Mutating a minibinder against a DUF6950 domain-containing protein from Brevundimonas

The binder covers a patch of its target, a DUF6950 domain-containing protein from Brevundimonas, where a helix carrying positively charged side chains lies beside an acidic loop. The binder itself has 66 residues arranged in three helices. All structures and outcomes described here come from a model that predicts structures, and none has been tested in the laboratory.

Target sequence: MIDERIRRAAAAEACWKRFYGKAYDPGKRDCVKLATHALIKMGHGSGPMKGLVYASEAQGLKLLRKAGFKSLPEALDARGLPRIAPAAAMQGDLIALDAGEENPFGAALTVAMADGIVLGFSQGICSTWRPLAYQAAWRL

Starting binder sequence: NDEDRREDRLYNRVLRLFRRVRRDGERSPRRKRRVREFLRQAWRVMTDDLERAERFFERAESAFFQ

The target helix presents E57, A58, Q59, L61, K62 and R65, with S56 just before it, and the loop presents E101, E102, P104 and F105. The binder meets them with its first two helices and the loop after the second. Each variant is compared with the parent sequence, meaning the best design so far, and every mutation is in the binder.

The first variant is R36->Y, in the second helix, where the arginine forms a salt bridge with target E101. It is predicted to bind worse. The tyrosine still rests against E101, but a neutral ring cannot pair charges with a carboxylate, which probably accounts for the loss. R36 stays.

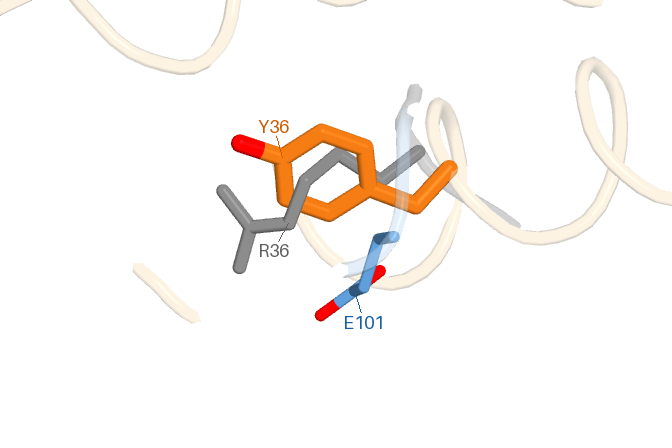
R36->Y is shown beside target E101, with the old side chain in gray, the new one in orange and the target in blue. The close-ups each come from a single predicted structure, whose polar contacts are dashed; only those that persist from model to model count as bonds in the text.

F18->H changes a phenylalanine in the first helix that lies against target E101 and E102. Predicted affinity falls steeply. The model cannot place this variant reliably on the target, so there are no new contacts to interpret. Glutamate has nonpolar carbons beneath its charged tip, and the phenyl ring may cover these better than the smaller, more polar histidine can.

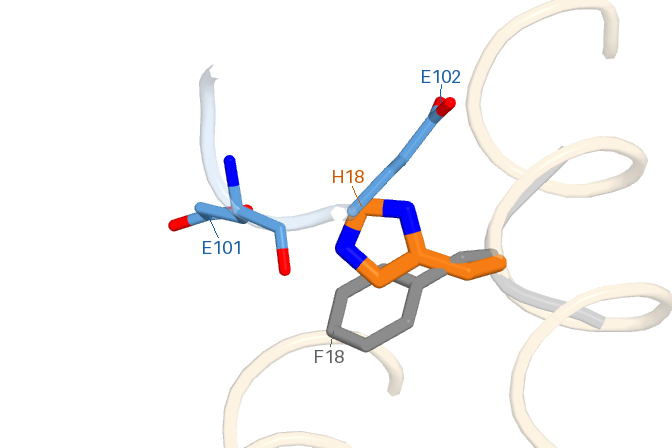
F18->H is overlaid on the pose of the parent sequence, next to target E101 and E102.

Back in the second helix, R40->N replaces another arginine that forms a salt bridge with target E101. This variant ranks far worse, and its position on the target is uncertain. Asparagine is uncharged and much shorter than arginine, so it plausibly lacks both the attraction and the reach needed to hold the acidic loop.

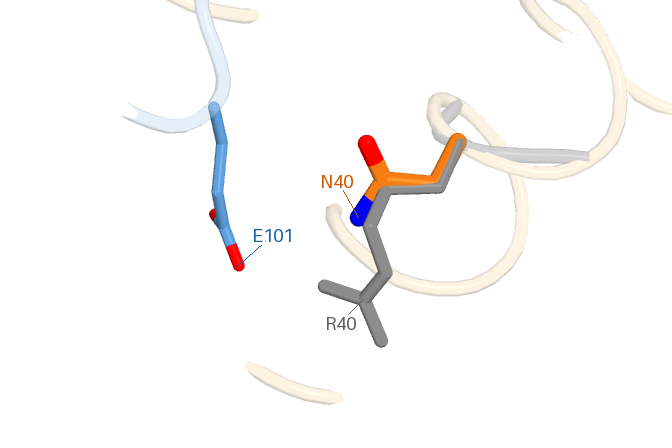
R40->N appears with target E101, superimposed on the pose of the parent sequence.

F18->N puts a small amide in place of the ring that contacts target E101 and E102. The mutation is expected to hurt badly. As with histidine, no dependable binding arrangement emerges. Together the two results suggest that this position needs a broad nonpolar surface, for which the ability to form hydrogen bonds is a poor substitute.

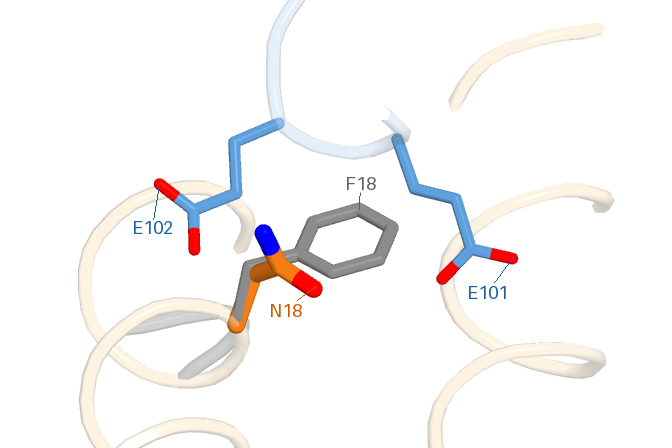
F18->N is laid onto the pose of the parent sequence, with target E101 and E102 drawn.

Near the start of the first helix, D4->W swaps out an aspartate that makes a salt bridge with target K62. Predicted affinity is about the same, and the parent sequence is kept. The tryptophan leans on target Q59 instead. Either the new contact offsets the lost one or neither matters much, and this variant cannot distinguish the two.

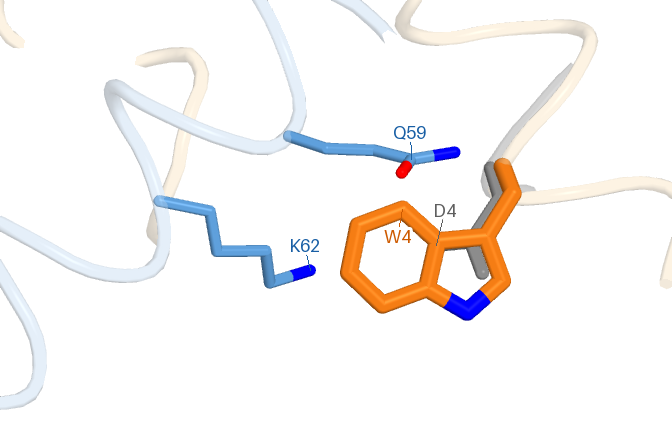
D4->W is shown with target Q59 and K62.

T47->V sits in the loop after the second helix, where threonine nestles against target L61, K62 and R65 and hydrogen bonds to R65. The variant ranks about level with the parent sequence and is not carried forward. Valine, which has nearly the same branched shape, loses the hydrogen bond but keeps those neighbors and also touches target K66. Shape may therefore matter more here than the hydroxyl group.

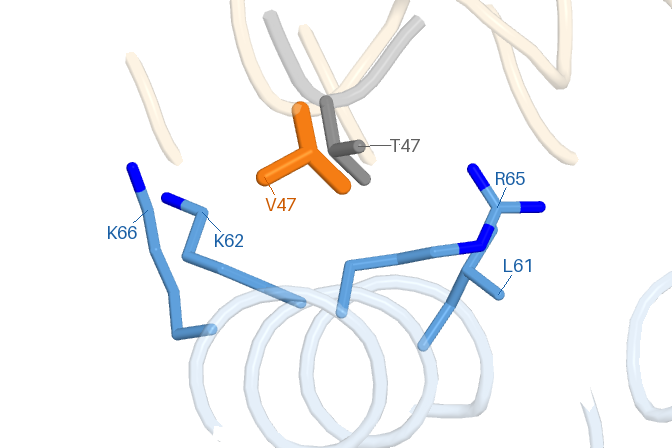
T47->V is shown among target L61, K62, R65 and K66.

In the first helix, D8->L replaces an aspartate that hydrogen bonds to target S56. This is predicted to impair binding. Leucine only grazes target S56 and A58, so it seems to give up a specific polar interaction without burying enough nonpolar surface to compensate.

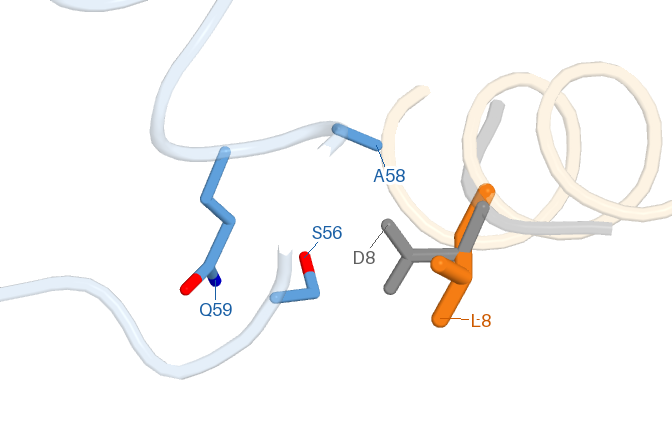
D8->L appears beside target S56, A58 and Q59.

One residue earlier, E7->M replaces a glutamate that forms a salt bridge with target K62. Predicted affinity rises, and this variant becomes the parent sequence. The methionine lies against target A58 and K62. A likely explanation is that its flexible, nonpolar chain fits the alanine's methyl group and the lysine's hydrocarbon stem. Salt bridges exposed to water often contribute little, so such a trade can pay.

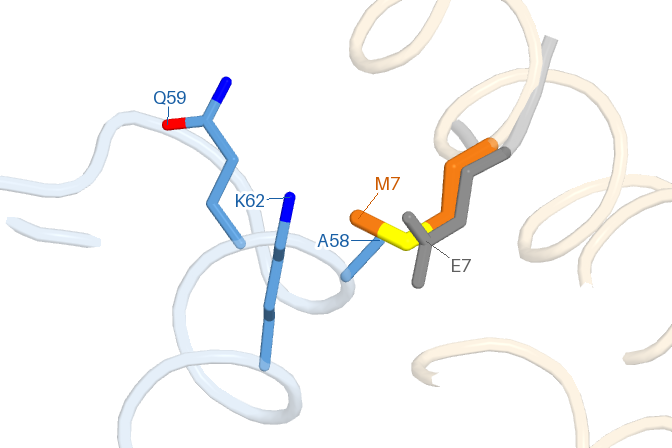
E7->M is shown with target A58, Q59 and K62.

With M7 in place, F65->N changes a residue of the third helix that has no lasting contact with the target. Predicted binding is essentially unchanged, so F65 remains. The asparagine does not engage the target either, which fits a position outside the interface.

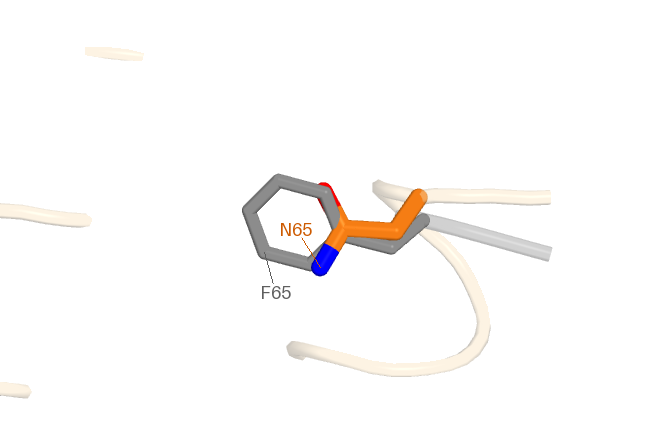
F65->N is shown with no target residue close enough to draw.

Y11->G removes a side chain in the first helix that hydrogen bonds to target E57 and fits against E57, A58 and P104. The variant is predicted to bind worse. Glycine holds no steady contact, and the effects spread: binder M7 and D8 pick up contacts with target Q59, while binder R22 and W43 stop pressing against target E102. The tyrosine touches both the target helix and the acidic loop, so it may help seat the binder across the two. Glycine also tends to destabilize helices, which could add to the cost.

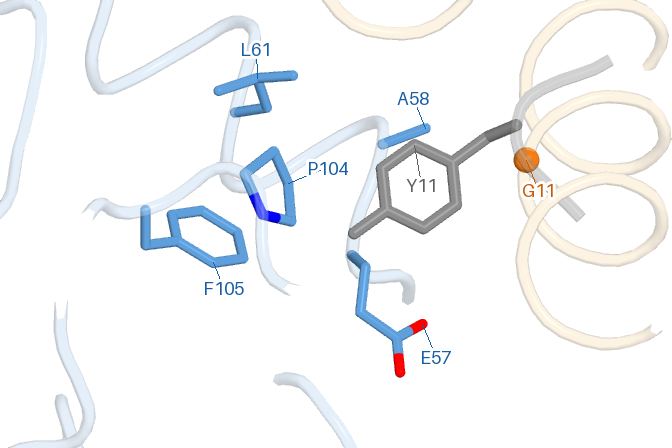
Y11->G is shown amid target E57, A58, L61, P104 and F105.

In the second helix, R44->A shortens a residue whose backbone hydrogen bonds to target R65. It is expected neither to help nor to hurt, and the parent sequence stands. Alanine makes the same backbone bond, suggesting that the arginine side chain adds little at this position.

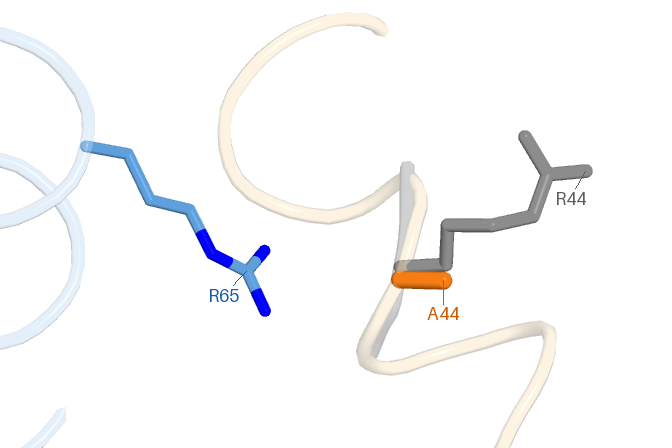
R44->A appears next to target R65.

E26->R reverses a charge in the loop between the binder's first two helices, where the glutamate has no steady partner on the target. The ranking hardly moves. Arginine finds no partner either, and the mutation is not kept.

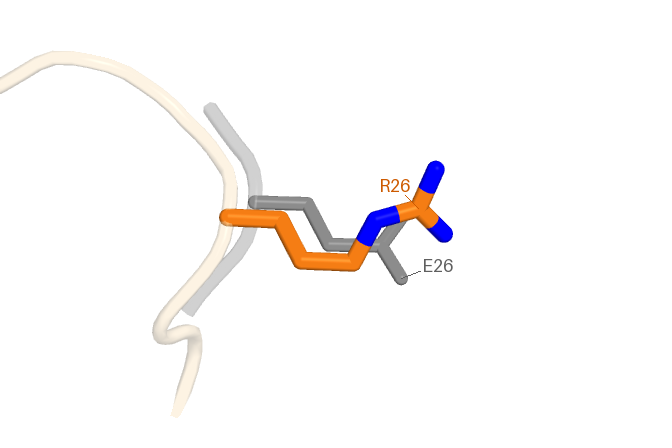
E26->R is shown without target residues, as none lies near enough.

At the binder's amino terminus, N1->S alters a residue that makes no persistent contact with the target. Predicted affinity stays about where it was, and N1 is retained. Serine is likewise unengaged, as one might expect after a mild polar substitution at the end of a chain.

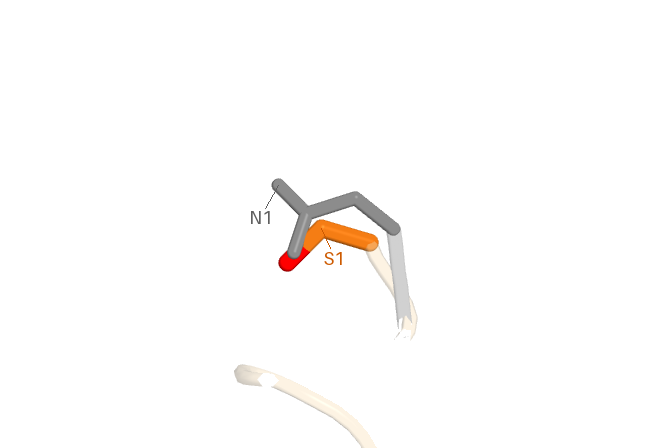
N1->S is shown with no target residue in drawing range.

E37->R reverses a charge in the second helix, next to binder R36, at a position that does not consistently touch the target. This variant is predicted to bind about as well as the parent sequence and is set aside. The new arginine forms no stable contact. Extra positive charge apparently offers little unless the side chain actually meets an acidic partner.

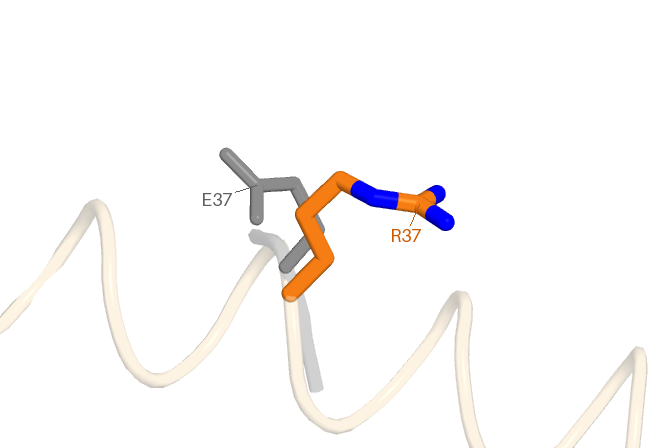
E37->R is shown with no target residue near enough to include.

D8->W brings a bulky ring to the position in the first helix where aspartate hydrogen bonds to target S56. Predicted affinity falls sharply. The tryptophan contacts target A58 and binder Y11 gains a contact with target L61, but the bond to S56 is gone. Both leucine and tryptophan lose that bond and both do worse than their parent sequences, which points to a need for a small polar group here. The ring's bulk may be a further burden.

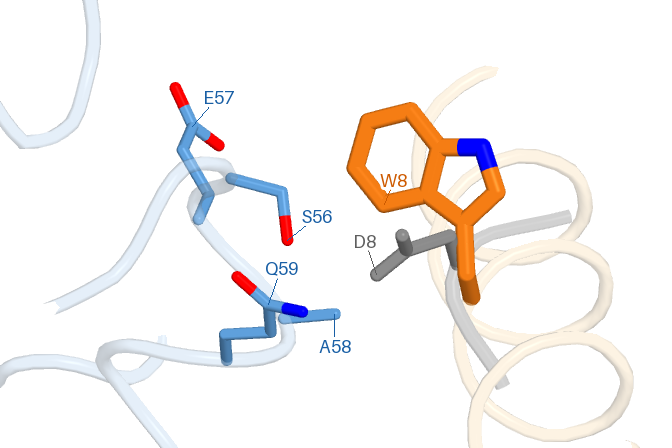
D8->W is shown alongside target S56, E57, A58 and Q59.

W43->Q changes a tryptophan in the second helix that rests on target E102, N103 and P104 and hydrogen bonds through its backbone to target R65. The mutation is predicted to improve binding, and it joins M7 in the parent sequence. Glutamine keeps the bond to R65 and the contact with P104, and adds a hydrogen bond to the backbone of target E102. Elsewhere, binder D4 loses its salt bridge with target K62, and binder R22 no longer lies snugly against E102, although their salt bridge remains. Loops often leave backbone groups free to bond, and satisfying one may be worth more here than the ring's wider coverage.

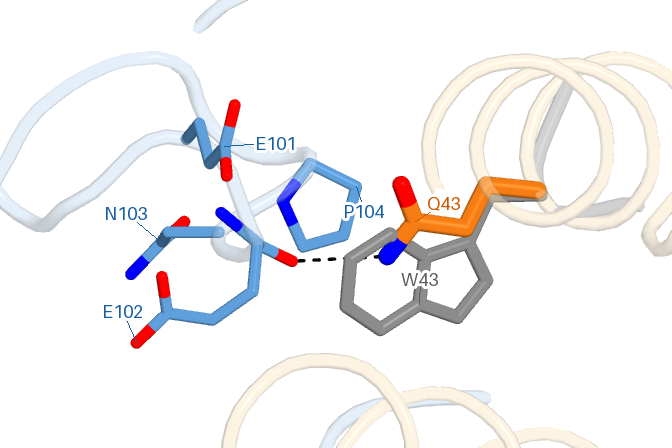
W43->Q is shown with target E101, E102, N103 and P104.

On this parent sequence, F18->R puts a positive charge where the phenyl ring meets target E101 and E102. The variant ranks worse. The arginine does lie against E102 and forms a salt bridge with it, but it leaves E101. Binder L15 also loses its contact with E102, and binder R36 loses both its close contact and its salt bridge with E101. As the histidine and asparagine variants suggested, the nonpolar ring seems to suit this spot, perhaps by holding the acidic loop where neighboring binder residues can reach it.

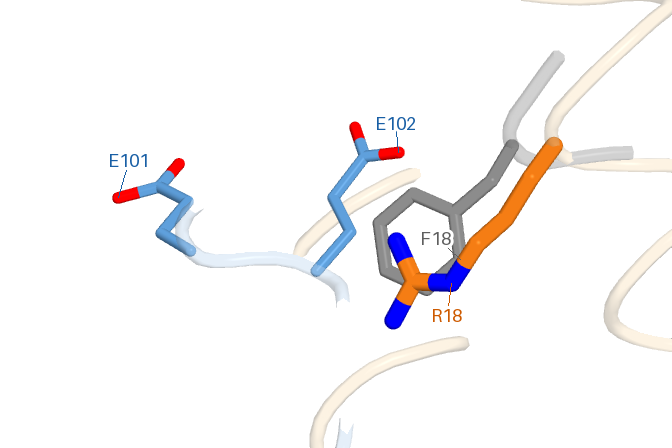
F18->R appears beside target E101 and E102.

In the third helix, E58->R reverses the charge of a binder residue with no regular contact with the target. There is no appreciable change in predicted affinity, so the parent sequence is retained. The arginine also stays clear of the target, which probably explains why the charge makes little difference.

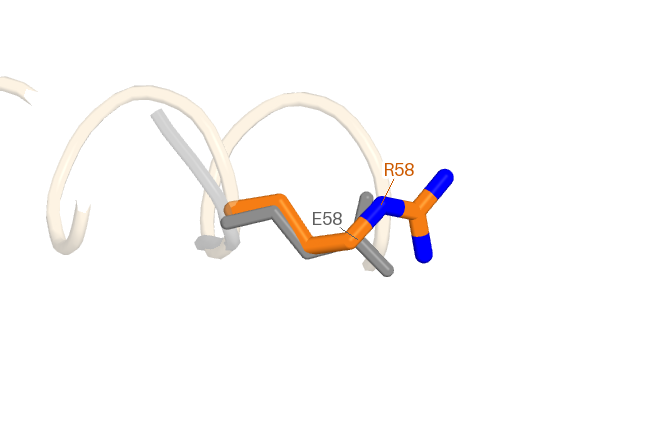
E58->R is shown with no target residue close enough to appear.

The best design overall carries E7->M/W43->Q. It is predicted to bind far better than the starting design, and the model places its interface with confidence.

Final binder sequence: NDEDRRMDRLYNRVLRLFRRVRRDGERSPRRKRRVREFLRQAQRVMTDDLERAERFFERAESAFFQ

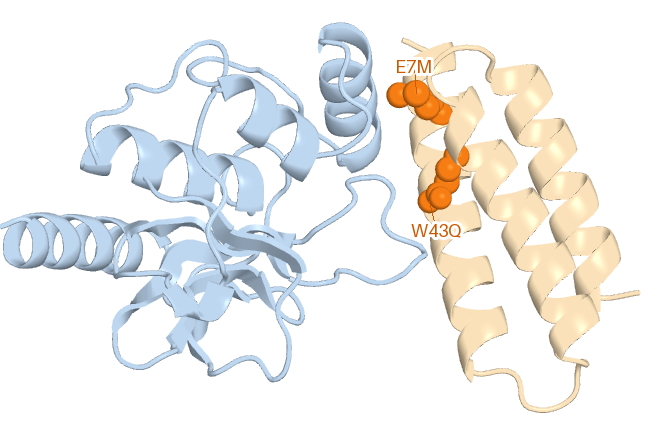
The whole final complex is shown with the target in pale blue, the binder in pale orange and the side chains introduced by E7->M/W43->Q as orange spheres.

Along the target helix, the predictions favor a flexible nonpolar side chain at binder position 7, against target A58 and K62, and a small hydrogen bonding one at position 8, facing target S56. They favor tyrosine at position 11, spanning target E57, A58 and P104. Position 47 accepts a compact branched residue, threonine or valine, against target L61, K62 and R65.

At the acidic loop, the predictions favor a mixture of charge and nonpolar cover. Binder R36 and R40 pair with target E101, binder F18 lies across target E101 and E102, and glutamine at position 43 bonds to the loop's backbone. Binder L15 and R22 also contact E102, though no variant tests them.

The changes to avoid, judging by these predictions, are polar or charged replacements for F18, large nonpolar residues at position 8, removal of the Y11 ring, and loss of either arginine that reaches target E101. Binder positions 4 and 44 tolerate the substitutions tried, as do positions 1, 26, 37, 58 and 65 outside the interface, but none of those substitutions brings a clear predicted gain.